# A minibinder on mouse CD28

The starting design is a 78-residue minibinder that lays an N-terminal loop and two helices against the Ig-like V-type domain of mouse CD28, a T-cell costimulatory receptor. Structures and outcomes alike are computed here, and no experiment stands behind them.

Target sequence: LLVVDSNEVSLSCRYSYNLLAKEFRASLYKGVNSDVEVCVGNGNFTYQPQFRSNAEFNCDGDFDNETVTFRLWNLHVNHTDIYFCKIEFMYPPPYLDNERSNGTIIHIKE

Starting binder sequence: NNDNGKPLKDMTVPELLALRADVRAERRESVRLMRAGVEPPAQARDIPALDHILRIVNYAIRKRRARDRAEASGQPPQ

Predicted starting complex, target first:
Amino acid sequence: LLVVDSNEVSLSCRYSYNLLAKEFRASLYKGVNSDVEVCVGNGNFTYQPQFRSNAEFNCDGDFDNETVTFRLWNLHVNHTDIYFCKIEFMYPPPYLDNERSNGTIIHIKE
Amino acid sequence: NNDNGKPLKDMTVPELLALRADVRAERRESVRLMRAGVEPPAQARDIPALDHILRIVNYAIRKRRARDRAEASGQPPQ
Repeated sequence: LLVVDSNEVSLSCRYSYNLLAKEFRASLYKGVNSDVEVCVGNGNFTYQPQFRSNAEFNCDGDFDNETVTFRLWNLHVNHTDIYFCKIEFMYPPPYLDNERSNGTIIHIKE
Repeated sequence: NNDNGKPLKDMTVPELLALRADVRAERRESVRLMRAGVEPPAQARDIPALDHILRIVNYAIRKRRARDRAEASGQPPQ
């Protein structure tokens, strides 16, 4: 459980490095059923990744060798929830995905 | 801002029960402060968030107990 008393948090998720992968997609989900996709980013090793928020709060992200880090801001108390990340290796074939991470509770305090 | 917390999926039933007790204690304190009029309205908004966390933790306890039962039934006694 992460306790946050600012409007910003970073969540890091490890993944198994795939040396053959050229393109990957990182996703952040919330809720016990992990149905709500709140942030998504596409990346490759050549260009800056592009992250997009599907939520009322903002998101960005960064990829490292074995870690993706999501940065969330404009958070409020009602964004308190459990969060899961997922990494997908999009190119070259075959498509591979990691199991969604173990959930992390983020408790936003004002 | 770092992700150092133990993920819920990795927590045992005793660990989840301890987490629940901690969240319940924080909720009790928030209610006490709200009723005493000591804290600003932000404290009152924290109570729904704590209730949401409790729902998540109770769900995790139920899931872990079910997993533990399945593992026990798949293993020899002793």

The binder's loop runs past target N102 and G103, while its first helix offers E26 to target K109. Its second helix lies across target V32, T80, D81, I82, I105 and H107, with binder R45 reaching target E110. Each step makes one or more swaps in the parent, meaning the best design so far, and is judged against it.

## The second helix and its neighbours

Is the L50G variant predicted to bind worse than the parent? Yes, far worse. Binder L50, in the second helix, rests against target H107, and with glycine there the binder cannot be placed reliably. Glycine removes the side chain and tends to loosen a helix, and either effect could be responsible.

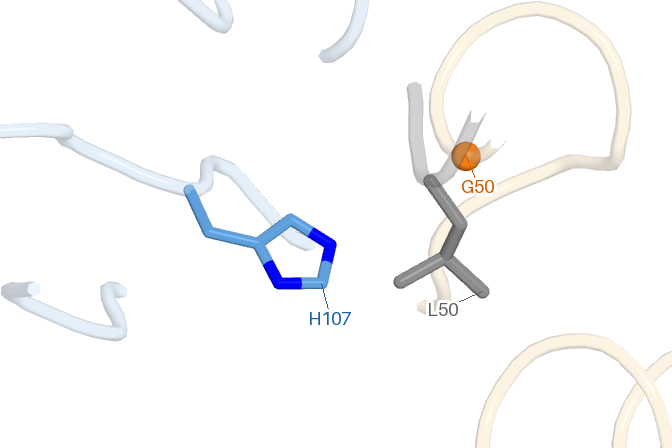
L50G beside target H107, with the variant laid onto the parent's pose, the old side chain in gray, the new in orange and target residues in blue. Throughout, dashed lines are the polar contacts of just the one model drawn; the text counts only contacts that most of the models share.

Would I56V+Y59F make a stronger or a weaker candidate? Much weaker, the prediction suggests. Further along that helix, I56 nestles among target V32, D81, I82 and I105, and Y59 leans on V32. The variant has no dependable bound position. Losing just a methyl group and a hydroxyl may spoil a close fit, though neither swap can be blamed individually.

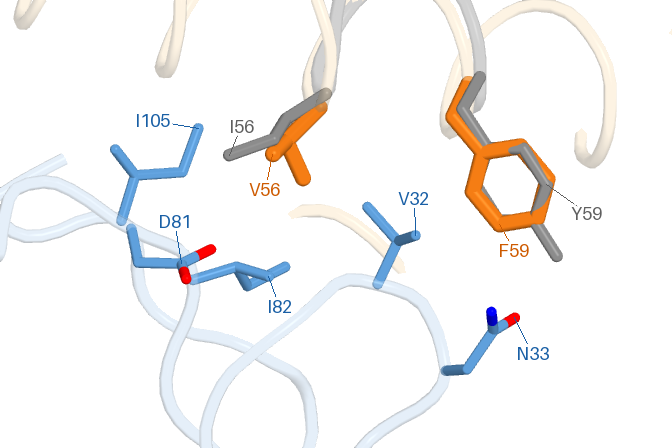
I56V+Y59F laid onto the parent's pose, with target V32, N33, D81, I82 and I105.

Could D3Q+I53L weaken the interaction? Yes, it is expected to weaken it greatly. Loop residue 3 gives up only a faint touch on target S12. In the second helix, leucine keeps the contacts of I53 with target T80, I105 and H107 and adds D81, while binder L19 now meets target L1. However, binder D10 loses its hydrogen bond to target N102, and I56 leaves D81. Leucine's different branching may shift the fit, though D3Q could contribute.

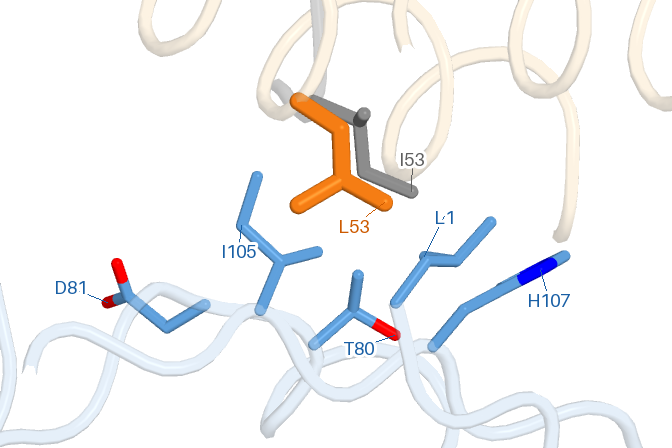
I53L with target L1, T80, D81, I105 and H107.

Does E26D+D46N fare worse in predicted binding? Yes, much worse. Shortening E26 costs its salt bridge to target K109, and the neutral N46, in the second helix, lacks the hydrogen bond that D46 makes to target H107. The whole binder shifts, and the contacts of its D10 with N102, I56 with D81 and Y59 with V32 disappear. The two acids may help hold it in register.

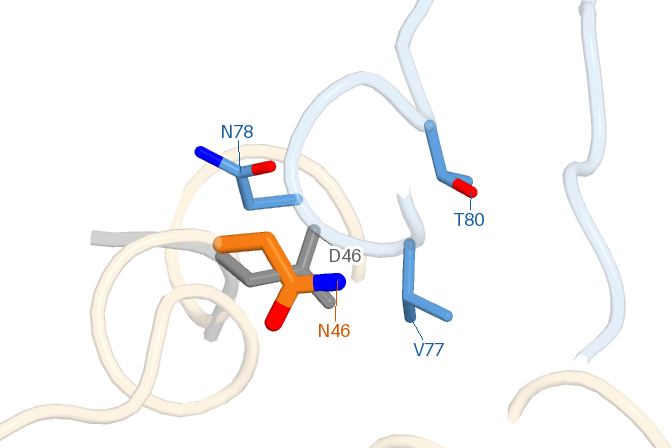
D46N with target V77, N78 and T80, the old binder laid onto the new pose.

Is L19F+R45Q a stronger or a weaker prospect? Weaker, as modelled. In the first helix, L19 only grazes target L1, whereas phenylalanine sits against L1 and I105. In the second, glutamine gives up the salt bridge from R45 to target E110. Binder N4 gains target T104, but L8 loses its backbone hydrogen bond to target G103. The added nonpolar contact apparently cannot repay these polar losses.

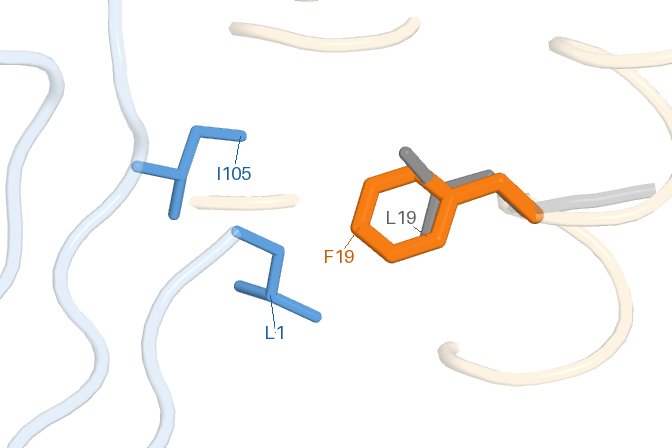
L19F with target L1 and I105.

Might D46E weaken the interaction? Unlikely; it is predicted to strengthen it, and this variant becomes the parent. Both acids hydrogen-bond to target H107, so the contacts alone do not explain the gain. Glutamate's extra methylene may allow a more comfortable bond, and glutamate generally suits a helix better than aspartate does.

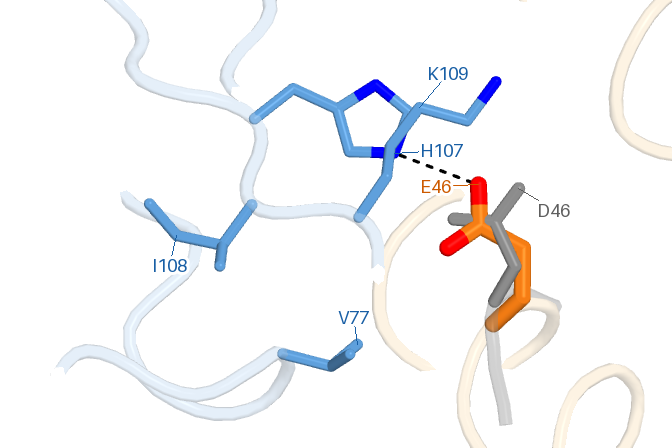
D46E with target V77, H107, I108 and K109.

Is E46D+I53S worse at binding in the prediction? Yes, far worse, with no reliable placement on the target. E46D merely restores the starting residue, with which the binder does dock, so the collapse points to I53S. A small polar serine probably cannot cover target T80, I105 and H107 as isoleucine does.

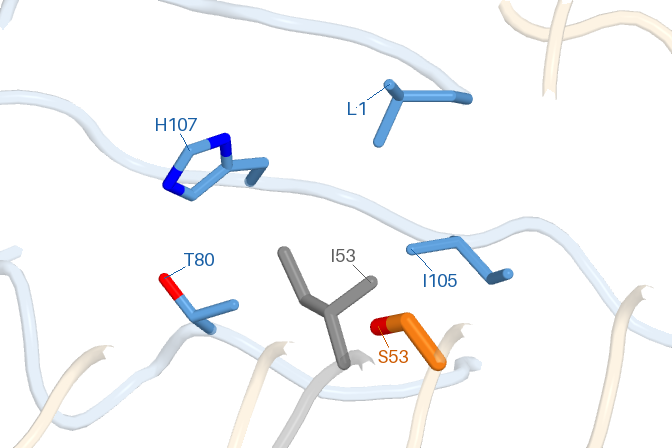
I53S with target L1, T80, I105 and H107.

## The N-terminal loop and the helical face

Would K9S give a stronger or a weaker candidate? Neither; its computed binding seems equivalent, and the parent stays. In this parent, loop residue K9 lies against target S101. Serine instead touches and hydrogen-bonds to N102, which looks like an even trade and suggests that the lysine's charge matters little.

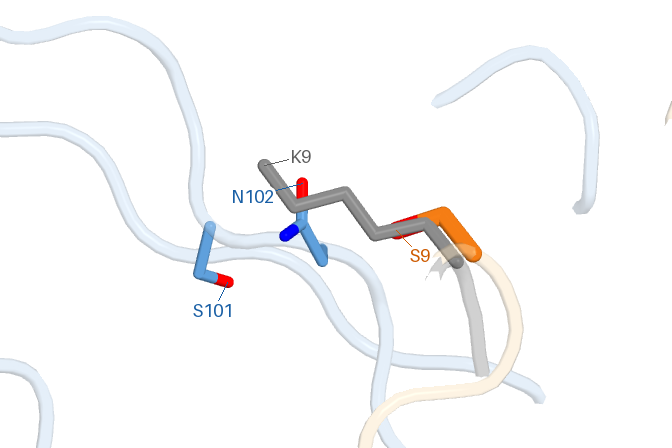
K9S with target S101 and N102.

Could E26R+R45F loosen the binder's hold? Yes, the predicted loss is large. R26 puts a positive charge near target K109, where E26 forms a salt bridge. F45 settles against target V77 but cannot pair with E110 as R45 does. Losing both charge pairs and adding a repulsion is the likely cause, with each swap's share unknown.

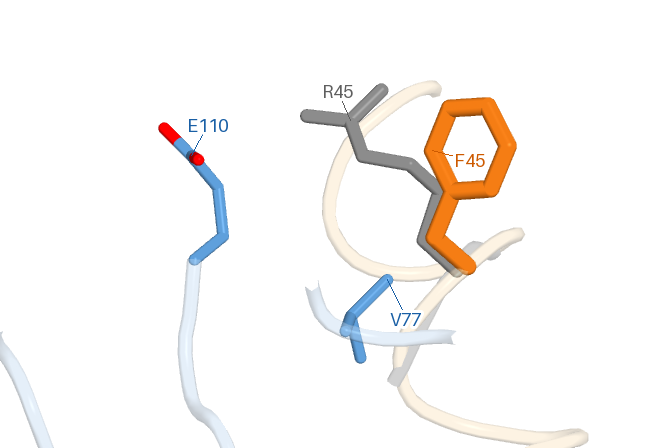
R45F with target V77 and E110.

Is the I53D variant expected to bind worse than the parent? Yes, by a wide margin, and the binder finds no convincing place to sit. Aspartate brings a charge to the spot where isoleucine covers target T80, I105 and H107, with the acidic D81 nearby. Stripping water from a carboxylate there is probably costly, which fits the earlier result with serine.

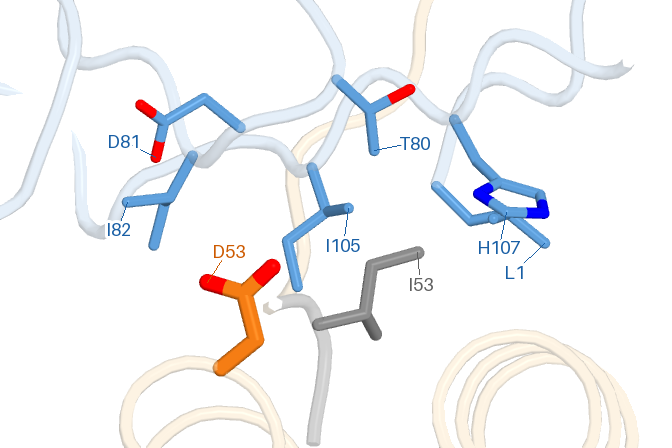
I53D with target L1, T80, D81, I82, I105 and H107.

Would K9F+A42R be a stronger or a weaker candidate? Stronger, by prediction, and both swaps carry forward into the new parent. F9 leaves target S101 to lie against I82, F84 and N102, and its backbone hydrogen-bonds to that of N102. Binder L8 gains a backbone bond to N102 too, and D10 draws against the same residue. In the second helix, A42 has no lasting contact, whereas arginine lies along target E110 and hydrogen-bonds to its backbone. Either end of the interface could supply the gain.

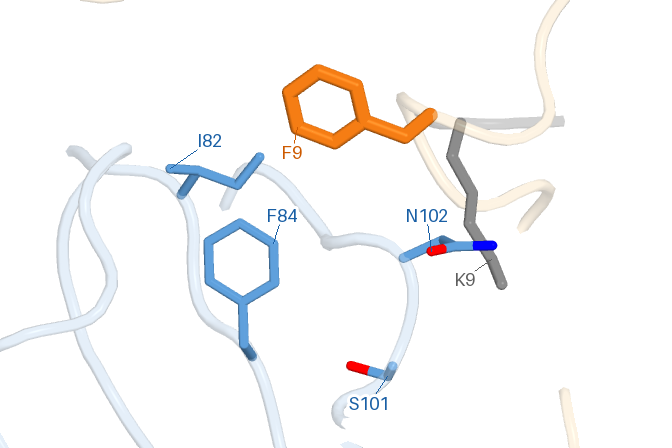
K9F with target I82, F84, S101 and N102.

Could I56W weaken the interaction? Yes, it likely weakens predicted binding a great deal. Tryptophan still touches target V32 and I82 and makes a hydrogen bond to D81, but it loses the isoleucine's contact with I105. The broad ring seems a poor match for this site, even with a new polar bond.

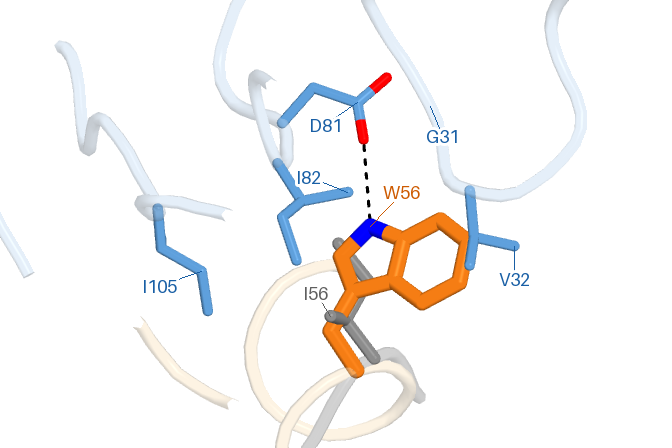
I56W with target G31, V32, D81, I82 and I105.

## The edges of the interface

Is F9Y+L19V worse in modelled binding? No, it is comparable, and the parent is kept. Tyrosine preserves the loop's contacts with target I82, F84 and N102 and adds a hydrogen bond to the backbone of V32. Valine, like leucine, only skims target L1. The new bond brings no evident benefit, perhaps because it replaces one to water.

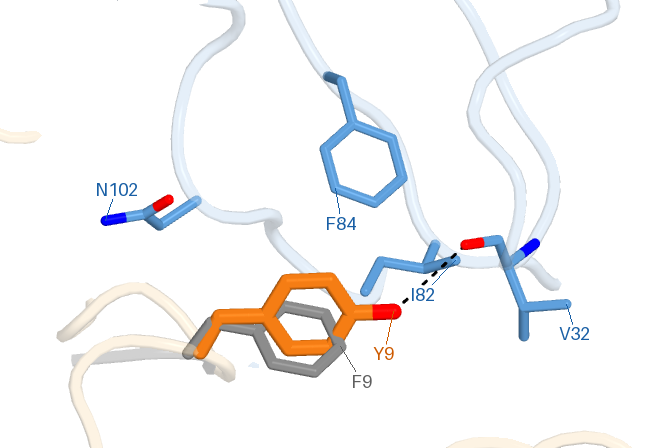
F9Y with target V32, I82, F84 and N102.

Does R42K make a stronger or a weaker candidate? Neither; the two are predicted to be about level, so R42 stays. Lysine still lies along target E110 but lacks the hydrogen bond to its backbone. That bond therefore looks dispensable, at least while a long, positive side chain remains.

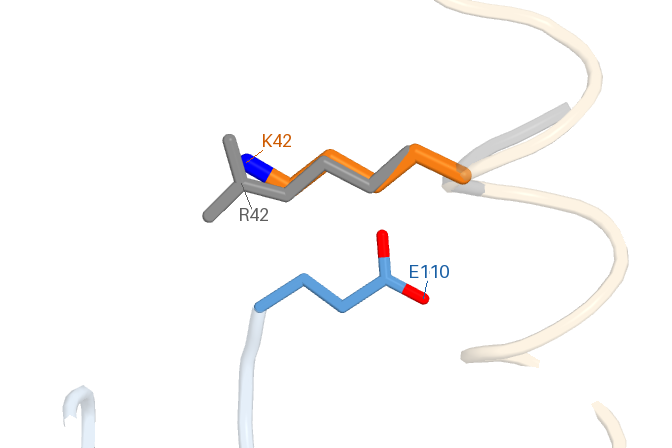
R42K with target E110.

Might L8S+E46T undermine the interaction? Yes, severely, as the prediction no longer settles on a bound arrangement. In the parent's loop, L8 tucks against target I82 and I105 while its backbone bonds to N102 and G103, and in the helix E46 bonds to target H107. Serine removes the nonpolar bulk, and threonine is short and uncharged. Either change could account for the result.

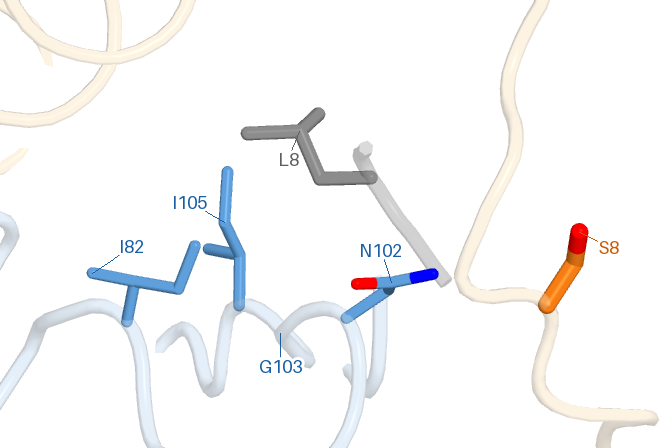
L8S with target I82, N102, G103 and I105, the variant laid onto the parent's pose.

Is N4H+A49I predicted to bind worse than the parent? No, about equally, and neither swap is kept. Loop residue N4 touches target L11 and S12 and bonds to the S12 backbone, whereas histidine merely brushes L2. In the second helix, I49 adds target V77 to the alanine's contact with T80, and binder H52 gains a hydrogen bond to the T80 backbone. The changes may cancel, or each may matter little.

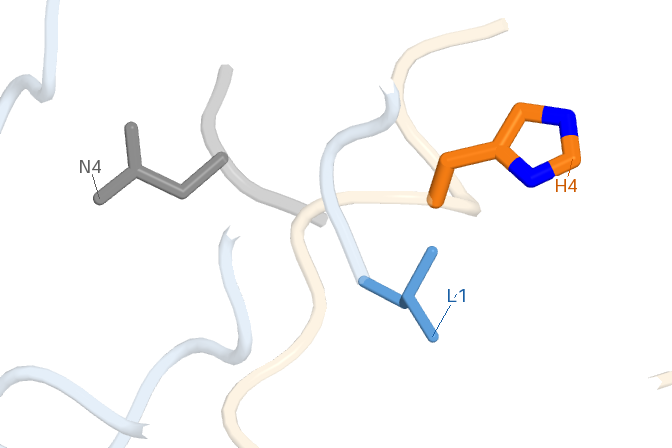
N4H with target L1, the old binder laid onto the new pose.

Would P7G+A49Q be stronger or weaker as a candidate? Neither; it seems equivalent in the prediction, and the parent stands. Glycine reduces the loop proline's contact with target N102 to a light touch, while Q49 reaches target V77 as well as T80. Since polar and nonpolar replacements both appear in comparable variants, position 49 seems permissive.

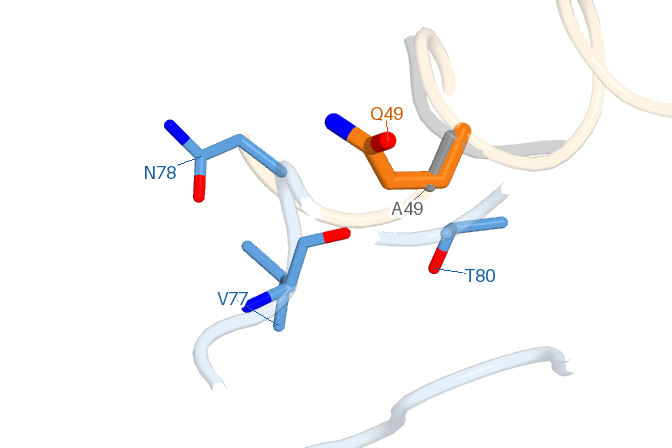
A49Q with target V77, N78 and T80.

Could F9L weaken the interaction? Unlikely; predicted binding stays similar, and F9 is retained. Leucine loses target I82 and F84 but keeps the contact and backbone hydrogen bond with N102. The ring's reach thus appears optional, and the backbone pairing shared by phenylalanine, tyrosine and leucine may count for more.

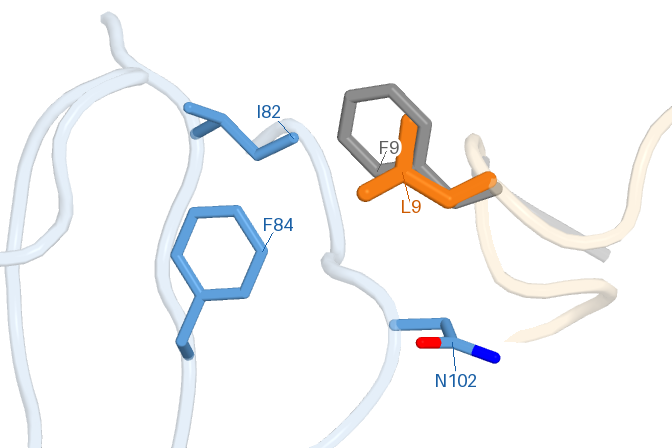
F9L with target I82, F84 and N102.

## The whole interface

The best design overall carries K9F+A42R+D46E. It is predicted to bind far better than the starting design, and its interface is modelled with confidence.

Its sequence is: NNDNGKPLFDMTVPELLALRADVRAERRESVRLMRAGVEPPRQAREIPALDHILRIVNYAIRKRRARDRAEASGQPPQ

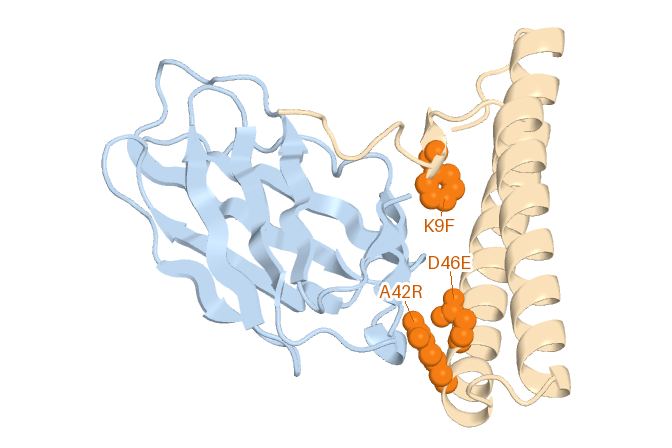
The whole final complex, with the target in pale blue, the binder in pale orange and the side chains that differ from the start as orange spheres.

What does this target want from a binder? The predictions favor a closely fitted nonpolar centre on the second helix: I53 over target T80, I105 and H107, I56 among V32, D81, I82 and I105, and L50 kept in place. Glycine at 50, serine or aspartate at 53 and tryptophan at 56 are the clearest things to avoid. Even leucine at 53 and valine at 56 appear only in much poorer variants, though each comes with another swap.

Around that centre, they favor glutamate over aspartate at binder position 46, facing target H107. They also favor keeping E26 opposite target K109 and R45 opposite E110, although the evidence for these comes from paired swaps. Arginine and lysine serve about equally at binder position 42.

In the loop, the favored arrangement pairs the binder's backbone with target N102 and G103, with L8 against I82 and I105 and phenylalanine, tyrosine or leucine at position 9. Binder positions 4, 7 and 49 look more forgiving. Extra contacts at these edges bring no clear predicted gain, so preserving the central fit and the charge pairs comes first.